Biochemist: The target is the reverse transcriptase RNase H-like domain-containing protein from Austropuccinia psidii MF-1.

Target sequence: MPDWNIPFKLYIDVCGDGLGAALHQVQCIDDKPTEESVCYISRKIAPAEARYGASQMECLCLVWALEKLHYCLDGSVFEVITDCNAVKSLLNMKTLNRNMLRWKIDIQEYRGNMTIVHKEF

Starting minibinder: QRRRREELRRMLEAVEKQLEELEKKMFKENGDEVVFKPAGGGDGDDDGEEKERLQEEYIELMRMYRRLKRELNQ

Structural biologist: All structures and binding effects here are computed predictions, not measurements.

Biochemist: What happens with threonine in place of Gly31 and lysine in place of Glu33, in the binder's loop?

Structural biologist: Gly31 makes a backbone hydrogen bond with target Arg98, while Glu33 grazes target Thr95 and Leu96. The pair is predicted to weaken binding. The variant cannot be placed reliably, so the cause is unclear, and the starting design remains the parent.

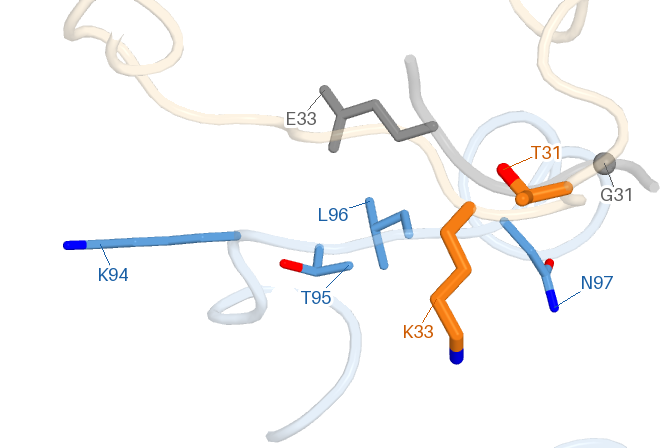
Binder replacements Thr31 and Lys33 near target Lys94 to Asn97, with old side chains gray, new ones orange and target residues blue. In every panel, a dashed line is a polar contact in that particular model; some don't hold up in repeat predictions, and the text doesn't count them.

Biochemist: And alanine in place of Phe27?

Structural biologist: That loop ring rests against target Asn97, Arg98 and Leu101. Removing it is expected to reduce affinity greatly. No dependable binding arrangement emerges, probably because a methyl group cannot cover the same surface.

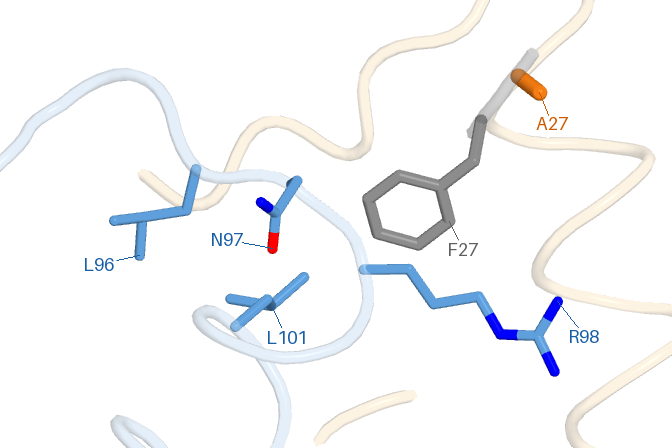
Alanine in place of binder Phe27, beside target Asn97, Arg98 and Leu101.

Biochemist: What about glutamate in place of Asp32 and proline in place of Val34?

Structural biologist: In the loop, Asp32 brushes target Asn97, and Val34 has no steady partner. This variant is predicted to strengthen binding and becomes the parent. Glu32 lightly meets target Arg51 and Asn97, and Pro34 settles against target Thr95. Proline may also stiffen the loop, though either replacement could be responsible.

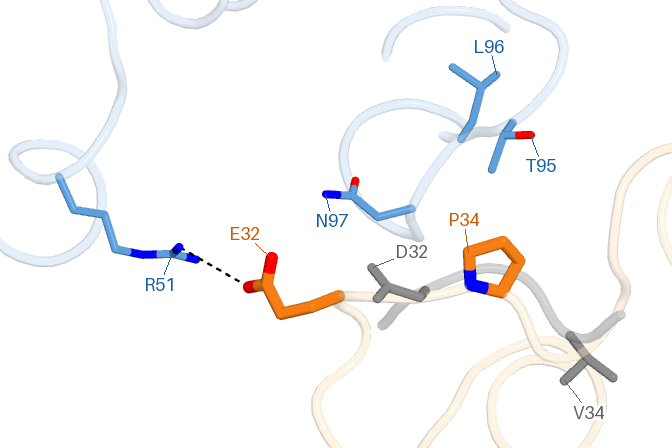
Binder replacements Glu32 and Pro34, with target Arg51, Thr95 and Asn97.

Biochemist: On the binder's second helix, what of valine in place of Gln55 and alanine in place of Ile59?

Structural biologist: Gln55 has no lasting contact, and Ile59 lies against target Ile105. Together the replacements are expected to enhance affinity, and both are kept. Val55 skims target Leu101, Ala59 still meets Ile105, and binder Glu23 gains a salt bridge to target Arg98. Smaller side chains may let the helix sit more comfortably on this hydrophobic patch.

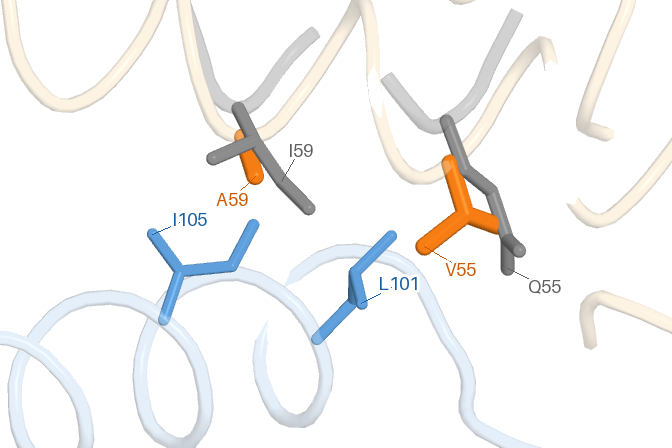
Binder replacements Val55 and Ala59, with target Leu101 and Ile105.

Biochemist: Back in the loop, how does isoleucine in place of Phe36 fare?

Structural biologist: Phe36 only brushes target Thr95. Predicted binding is essentially unchanged, so the parent stays. Ile36 has no steady contact, suggesting that the ring contributes little.

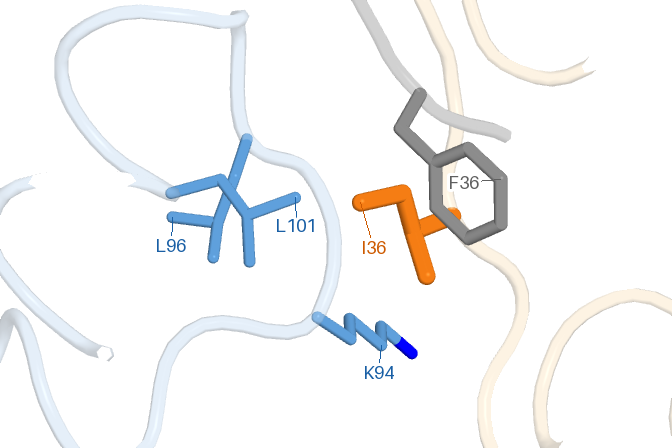
Isoleucine in place of binder Phe36 near target Lys94, Leu96 and Leu101, with the parent overlaid on the new pose.

Biochemist: And glutamine in place of Glu33, with asparagine in place of Ala59?

Structural biologist: Glu33 now has no regular partner, while Ala59 contacts target Ile105. The combination is predicted to weaken binding sharply. Its placement is uncertain. Polar asparagine may suit Ile105 poorly, but losing the loop's charge at position 33 could also matter.

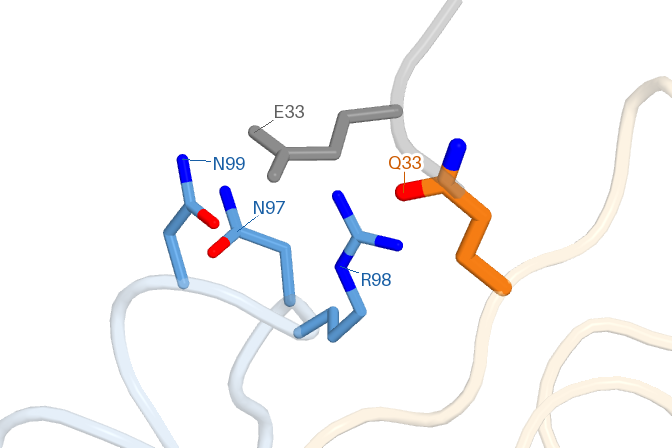
Glutamine in place of binder Glu33, overlaid on the parent's pose near target Asn97, Arg98 and Asn99.

Biochemist: What does tyrosine in place of Arg70 do?

Structural biologist: Late in the second helix, Arg70 forms salt bridges with target Glu67 and Glu109 and leans on target His70. Tyrosine is expected to reduce affinity substantially. It finds no stable partner, and although binder Arg63 picks up Glu109, binder Tyr58 loses its packing against target Arg102. A neutral ring apparently cannot replace a positive charge between the glutamates.

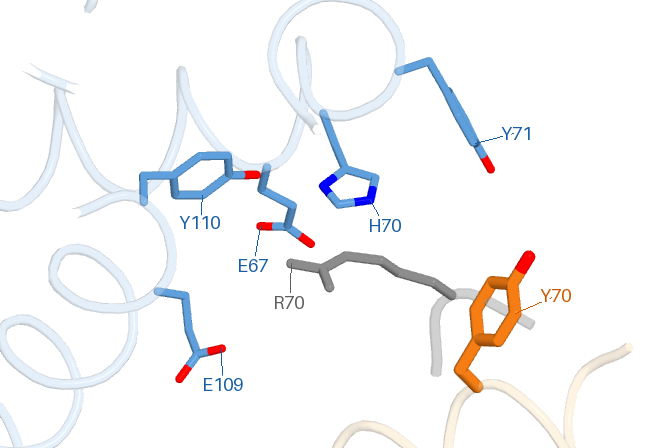
Tyrosine in place of binder Arg70, with target Glu67, His70 and Glu109.

Biochemist: How about isoleucine in place of Phe27, with glutamine in place of Glu33?

Structural biologist: Phe27 covers target Asn97, Arg98 and Leu101, and Glu33 has no steady contact. This pair is predicted to weaken binding greatly, leaving no trustworthy pose. Branched isoleucine may be a poor substitute for a flat ring, but Gln33 is shared with another weakened variant, so the blame cannot be assigned.

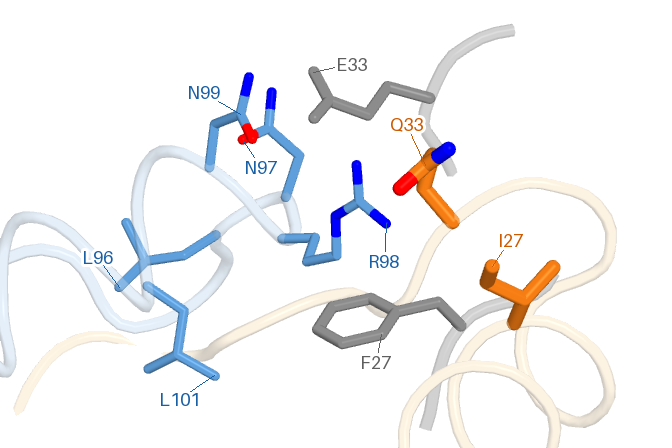
Binder replacements Ile27 and Gln33, overlaid on the parent's pose near target Asn97, Arg98 and Leu101.

Biochemist: And isoleucine in place of Pro38?

Structural biologist: This loop proline just reaches target Thr95. The replacement is expected to enhance affinity and is carried forward. Ile38 lies against target Lys94, and their backbones share a hydrogen bond. Binder Glu33 gains packing and a hydrogen bond with target Asn97, and binder Val35 meets Thr95. Unlike proline, isoleucine has a backbone NH and can adopt more conformations, which may help the two loops pair.

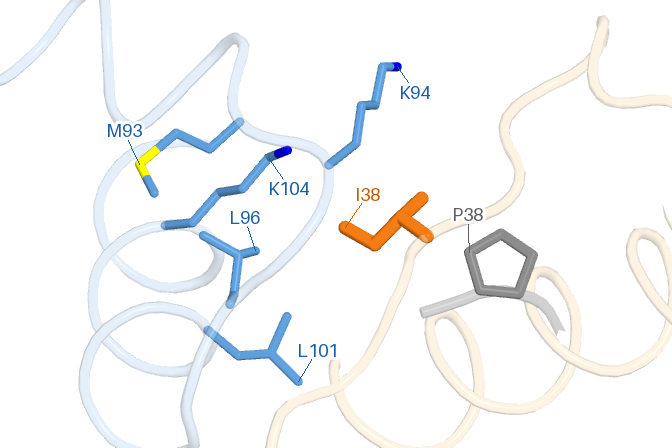
Isoleucine in place of binder Pro38 near target Lys94, Leu96 and Leu101, with the parent overlaid on the new pose.

Biochemist: What about proline in place of Lys37 and phenylalanine in place of Met62?

Structural biologist: Lys37 grazes target Lys94 and Thr95, while Met62, on the second helix, contacts target Arg102 and Ile105. The pair is predicted to strengthen binding, giving a new parent. Both positions keep their partners. Binder Gly31 regains its backbone bond to target Arg98, and Pro34 rests on target Thr95 and Leu96, though Phe27 loses target Leu101 and Glu33 loses target Asn97. A stiffer loop or a broader side chain over Ile105 could explain the gain.

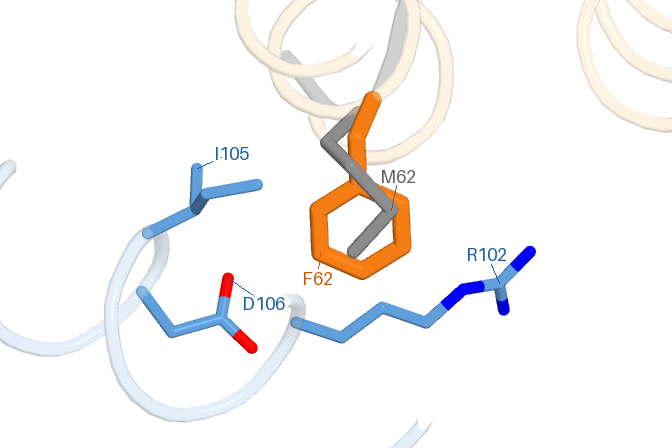
Phenylalanine in place of binder Met62, with target Arg102, Ile105 and Asp106.

Biochemist: What follows from glutamine in place of Glu23 and tryptophan in place of Arg63?

Structural biologist: Glu23, on the first helix, forms salt bridges with target Arg98 and Arg102, and Arg63, on the second, touches target Ile105. These replacements are expected to reduce affinity steeply. Gln23 still contacts Arg98 and hydrogen-bonds to Arg102, but the salt bridges vanish. Trp63 meets target Glu109, and binder Arg66 loses target Glu67. Lost charge pairing probably outweighs the contacts gained elsewhere, though neither replacement is isolated.

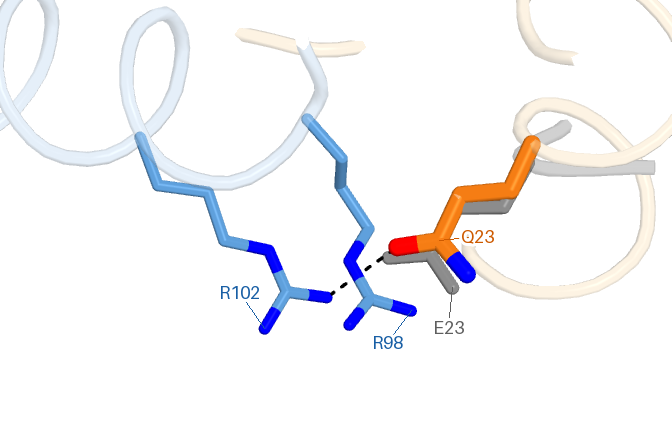
Glutamine in place of binder Glu23, with target Arg98 and Arg102.

Biochemist: And aspartate in place of Glu32, with alanine in place of Arg70?

Structural biologist: Glu32 skims target Asn97, and Arg70 bridges target Glu67 and Glu109. The variant is predicted to weaken binding. Neither new residue holds a contact, and the binder loop trades some partners for others, losing the Gly31 backbone bond. As with tyrosine, the missing charge at position 70 is a plausible cause, although Asp32 may contribute.

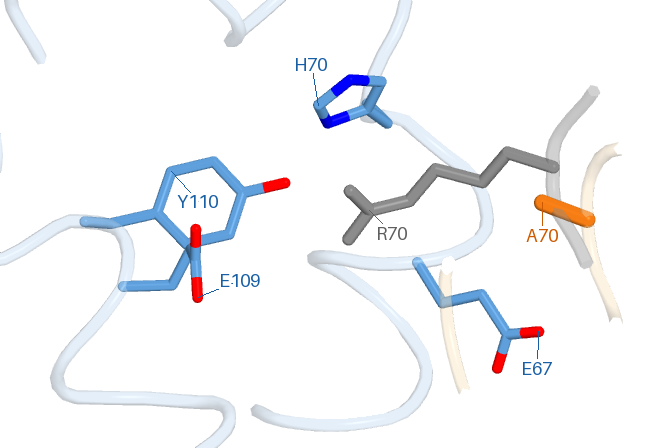
Alanine in place of binder Arg70, with target Glu67, His70 and Glu109.

Biochemist: What of tyrosine in place of Phe27 and alanine in place of Tyr58?

Structural biologist: Phe27 sits against target Asn97 and Arg98. Tyr58, on the second helix, covers target Leu101 and Ile105 and hydrogen-bonds to target Arg102. The pair is expected to reduce affinity severely, with no reliable placement. Alanine could supply neither the ring's packing nor its hydrogen bond, but this variant alone cannot separate the replacements.

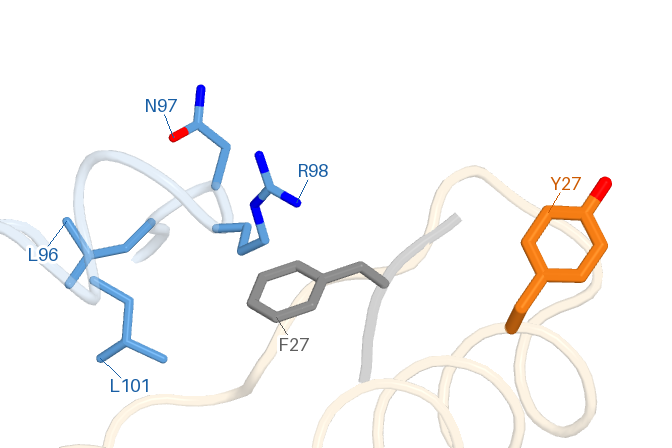
Tyrosine in place of binder Phe27, overlaid on the parent's pose near target Asn97, Arg98 and Leu101.

Biochemist: How about phenylalanine in place of Pro34 and valine in place of Ile38?

Structural biologist: Pro34 contacts target Thr95 and Leu96, while Ile38 bonds to the backbone of target Lys94 and touches target Leu101. This combination is predicted to weaken binding. Val38 has no steady contact. Binder Phe34 and Phe36 make backbone bonds to Leu96 and Lys94 respectively, while Gly31 loses target Arg98 and Arg66 loses target Glu67. The loop seems to shift into a less favorable alignment.

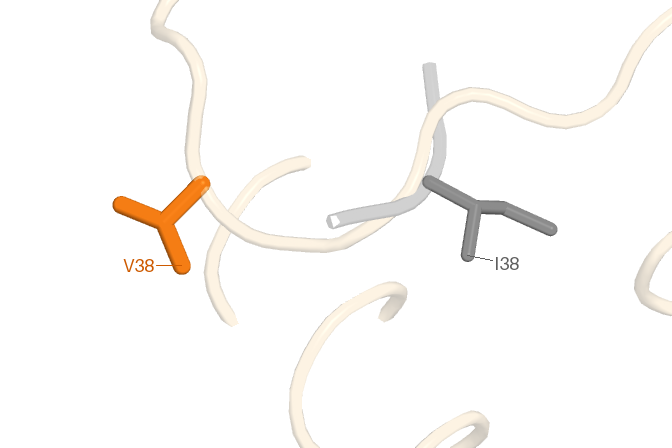
Valine in place of binder Ile38, with the parent overlaid on the new pose.

Biochemist: And lysine in place of Glu23, with methionine in place of Arg66?

Structural biologist: Glu23 pairs with target Arg98 and Arg102, and Arg66, on the second helix, with target Glu67 and Asp106. The change is expected to reduce affinity greatly. No convincing pose emerges. Lysine would presumably repel the arginines, and methionine cannot form salt bridges, so either could be responsible.

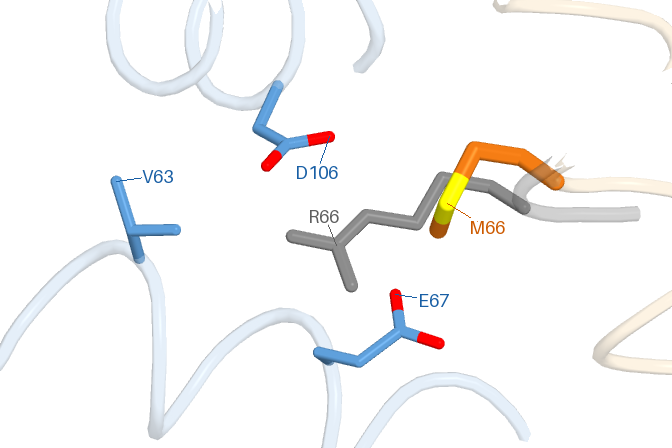
Methionine in place of binder Arg66, overlaid on the parent's pose near target Val63, Glu67 and Asp106.

Biochemist: What about tyrosine in place of Phe27, with glycine in place of Ala39?

Structural biologist: Phe27 lies on target Asn97 and Arg98, and Ala39, further along the loop, on target Lys94. Predicted affinity stays about the same, and the parent is retained. Tyr27 keeps the ring's contacts and hydrogen-bonds to the target backbone at Leu96 and Asn97. The Gly39 backbone bonds to target Lys104, while binder Pro34 loses Leu96. Tyrosine thus seems tolerated, pointing to Ala58 as the likelier cause of the earlier loss.

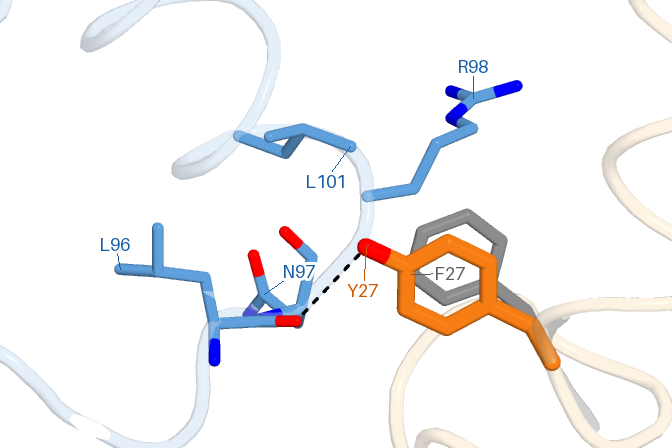
Tyrosine in place of binder Phe27, with target Leu96, Asn97 and Arg98.

Biochemist: Which design is best overall?

Structural biologist: The one carrying Glu32, Pro34, Pro37, Ile38, Val55, Ala59 and Phe62. Together they are predicted to strengthen binding greatly over the start, with a confidently modelled interface.

Its sequence: QRRRREELRRMLEAVEKQLEELEKKMFKENGEEPVFPIAGGGDGDDDGEEKERLVEEYAELFRMYRRLKRELNQ

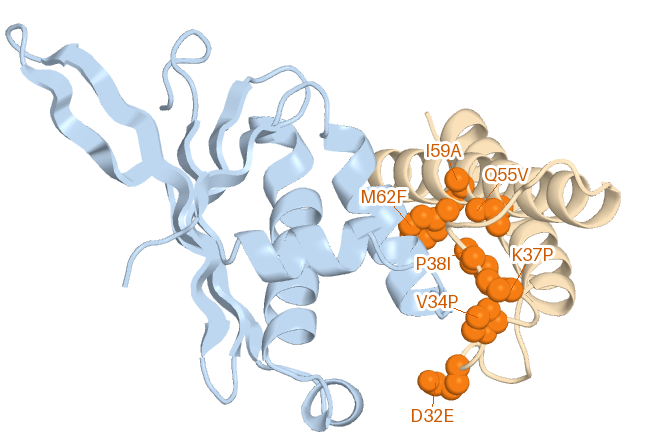
The whole final complex, with the target pale blue, the binder pale orange and side chains that differ from the start as orange spheres.

Biochemist: So what does this target want from a binder?

Structural biologist: The predictions favor matched charges around a hydrophobic center. Binder position 23 suits an acid facing target Arg98 and Arg102, while positions 66 and 70 suit arginines facing target Glu67, Asp106 and Glu109. Between them, aromatic side chains at 58 and 62, with a small nonpolar one at 59, cover the patch around target Leu101 and Ile105.

In the binder loop, they favor an aromatic ring at 27 against target Asn97 and Arg98, and isoleucine at 38, its backbone paired with target Lys94. Gly31 and Pro34 add contacts along the same target stretch.

The evidence is clearest at 27, 38 and 70, where single replacements change predicted binding, and the rest is inferred from pairs. The predictions argue against removing the rings at 27 or 58, neutralizing or reversing the paired charges, or placing a polar group at 59. Replacing Glu33 also deserves caution, since every variant that does so is predicted to bind more weakly, though always alongside another replacement.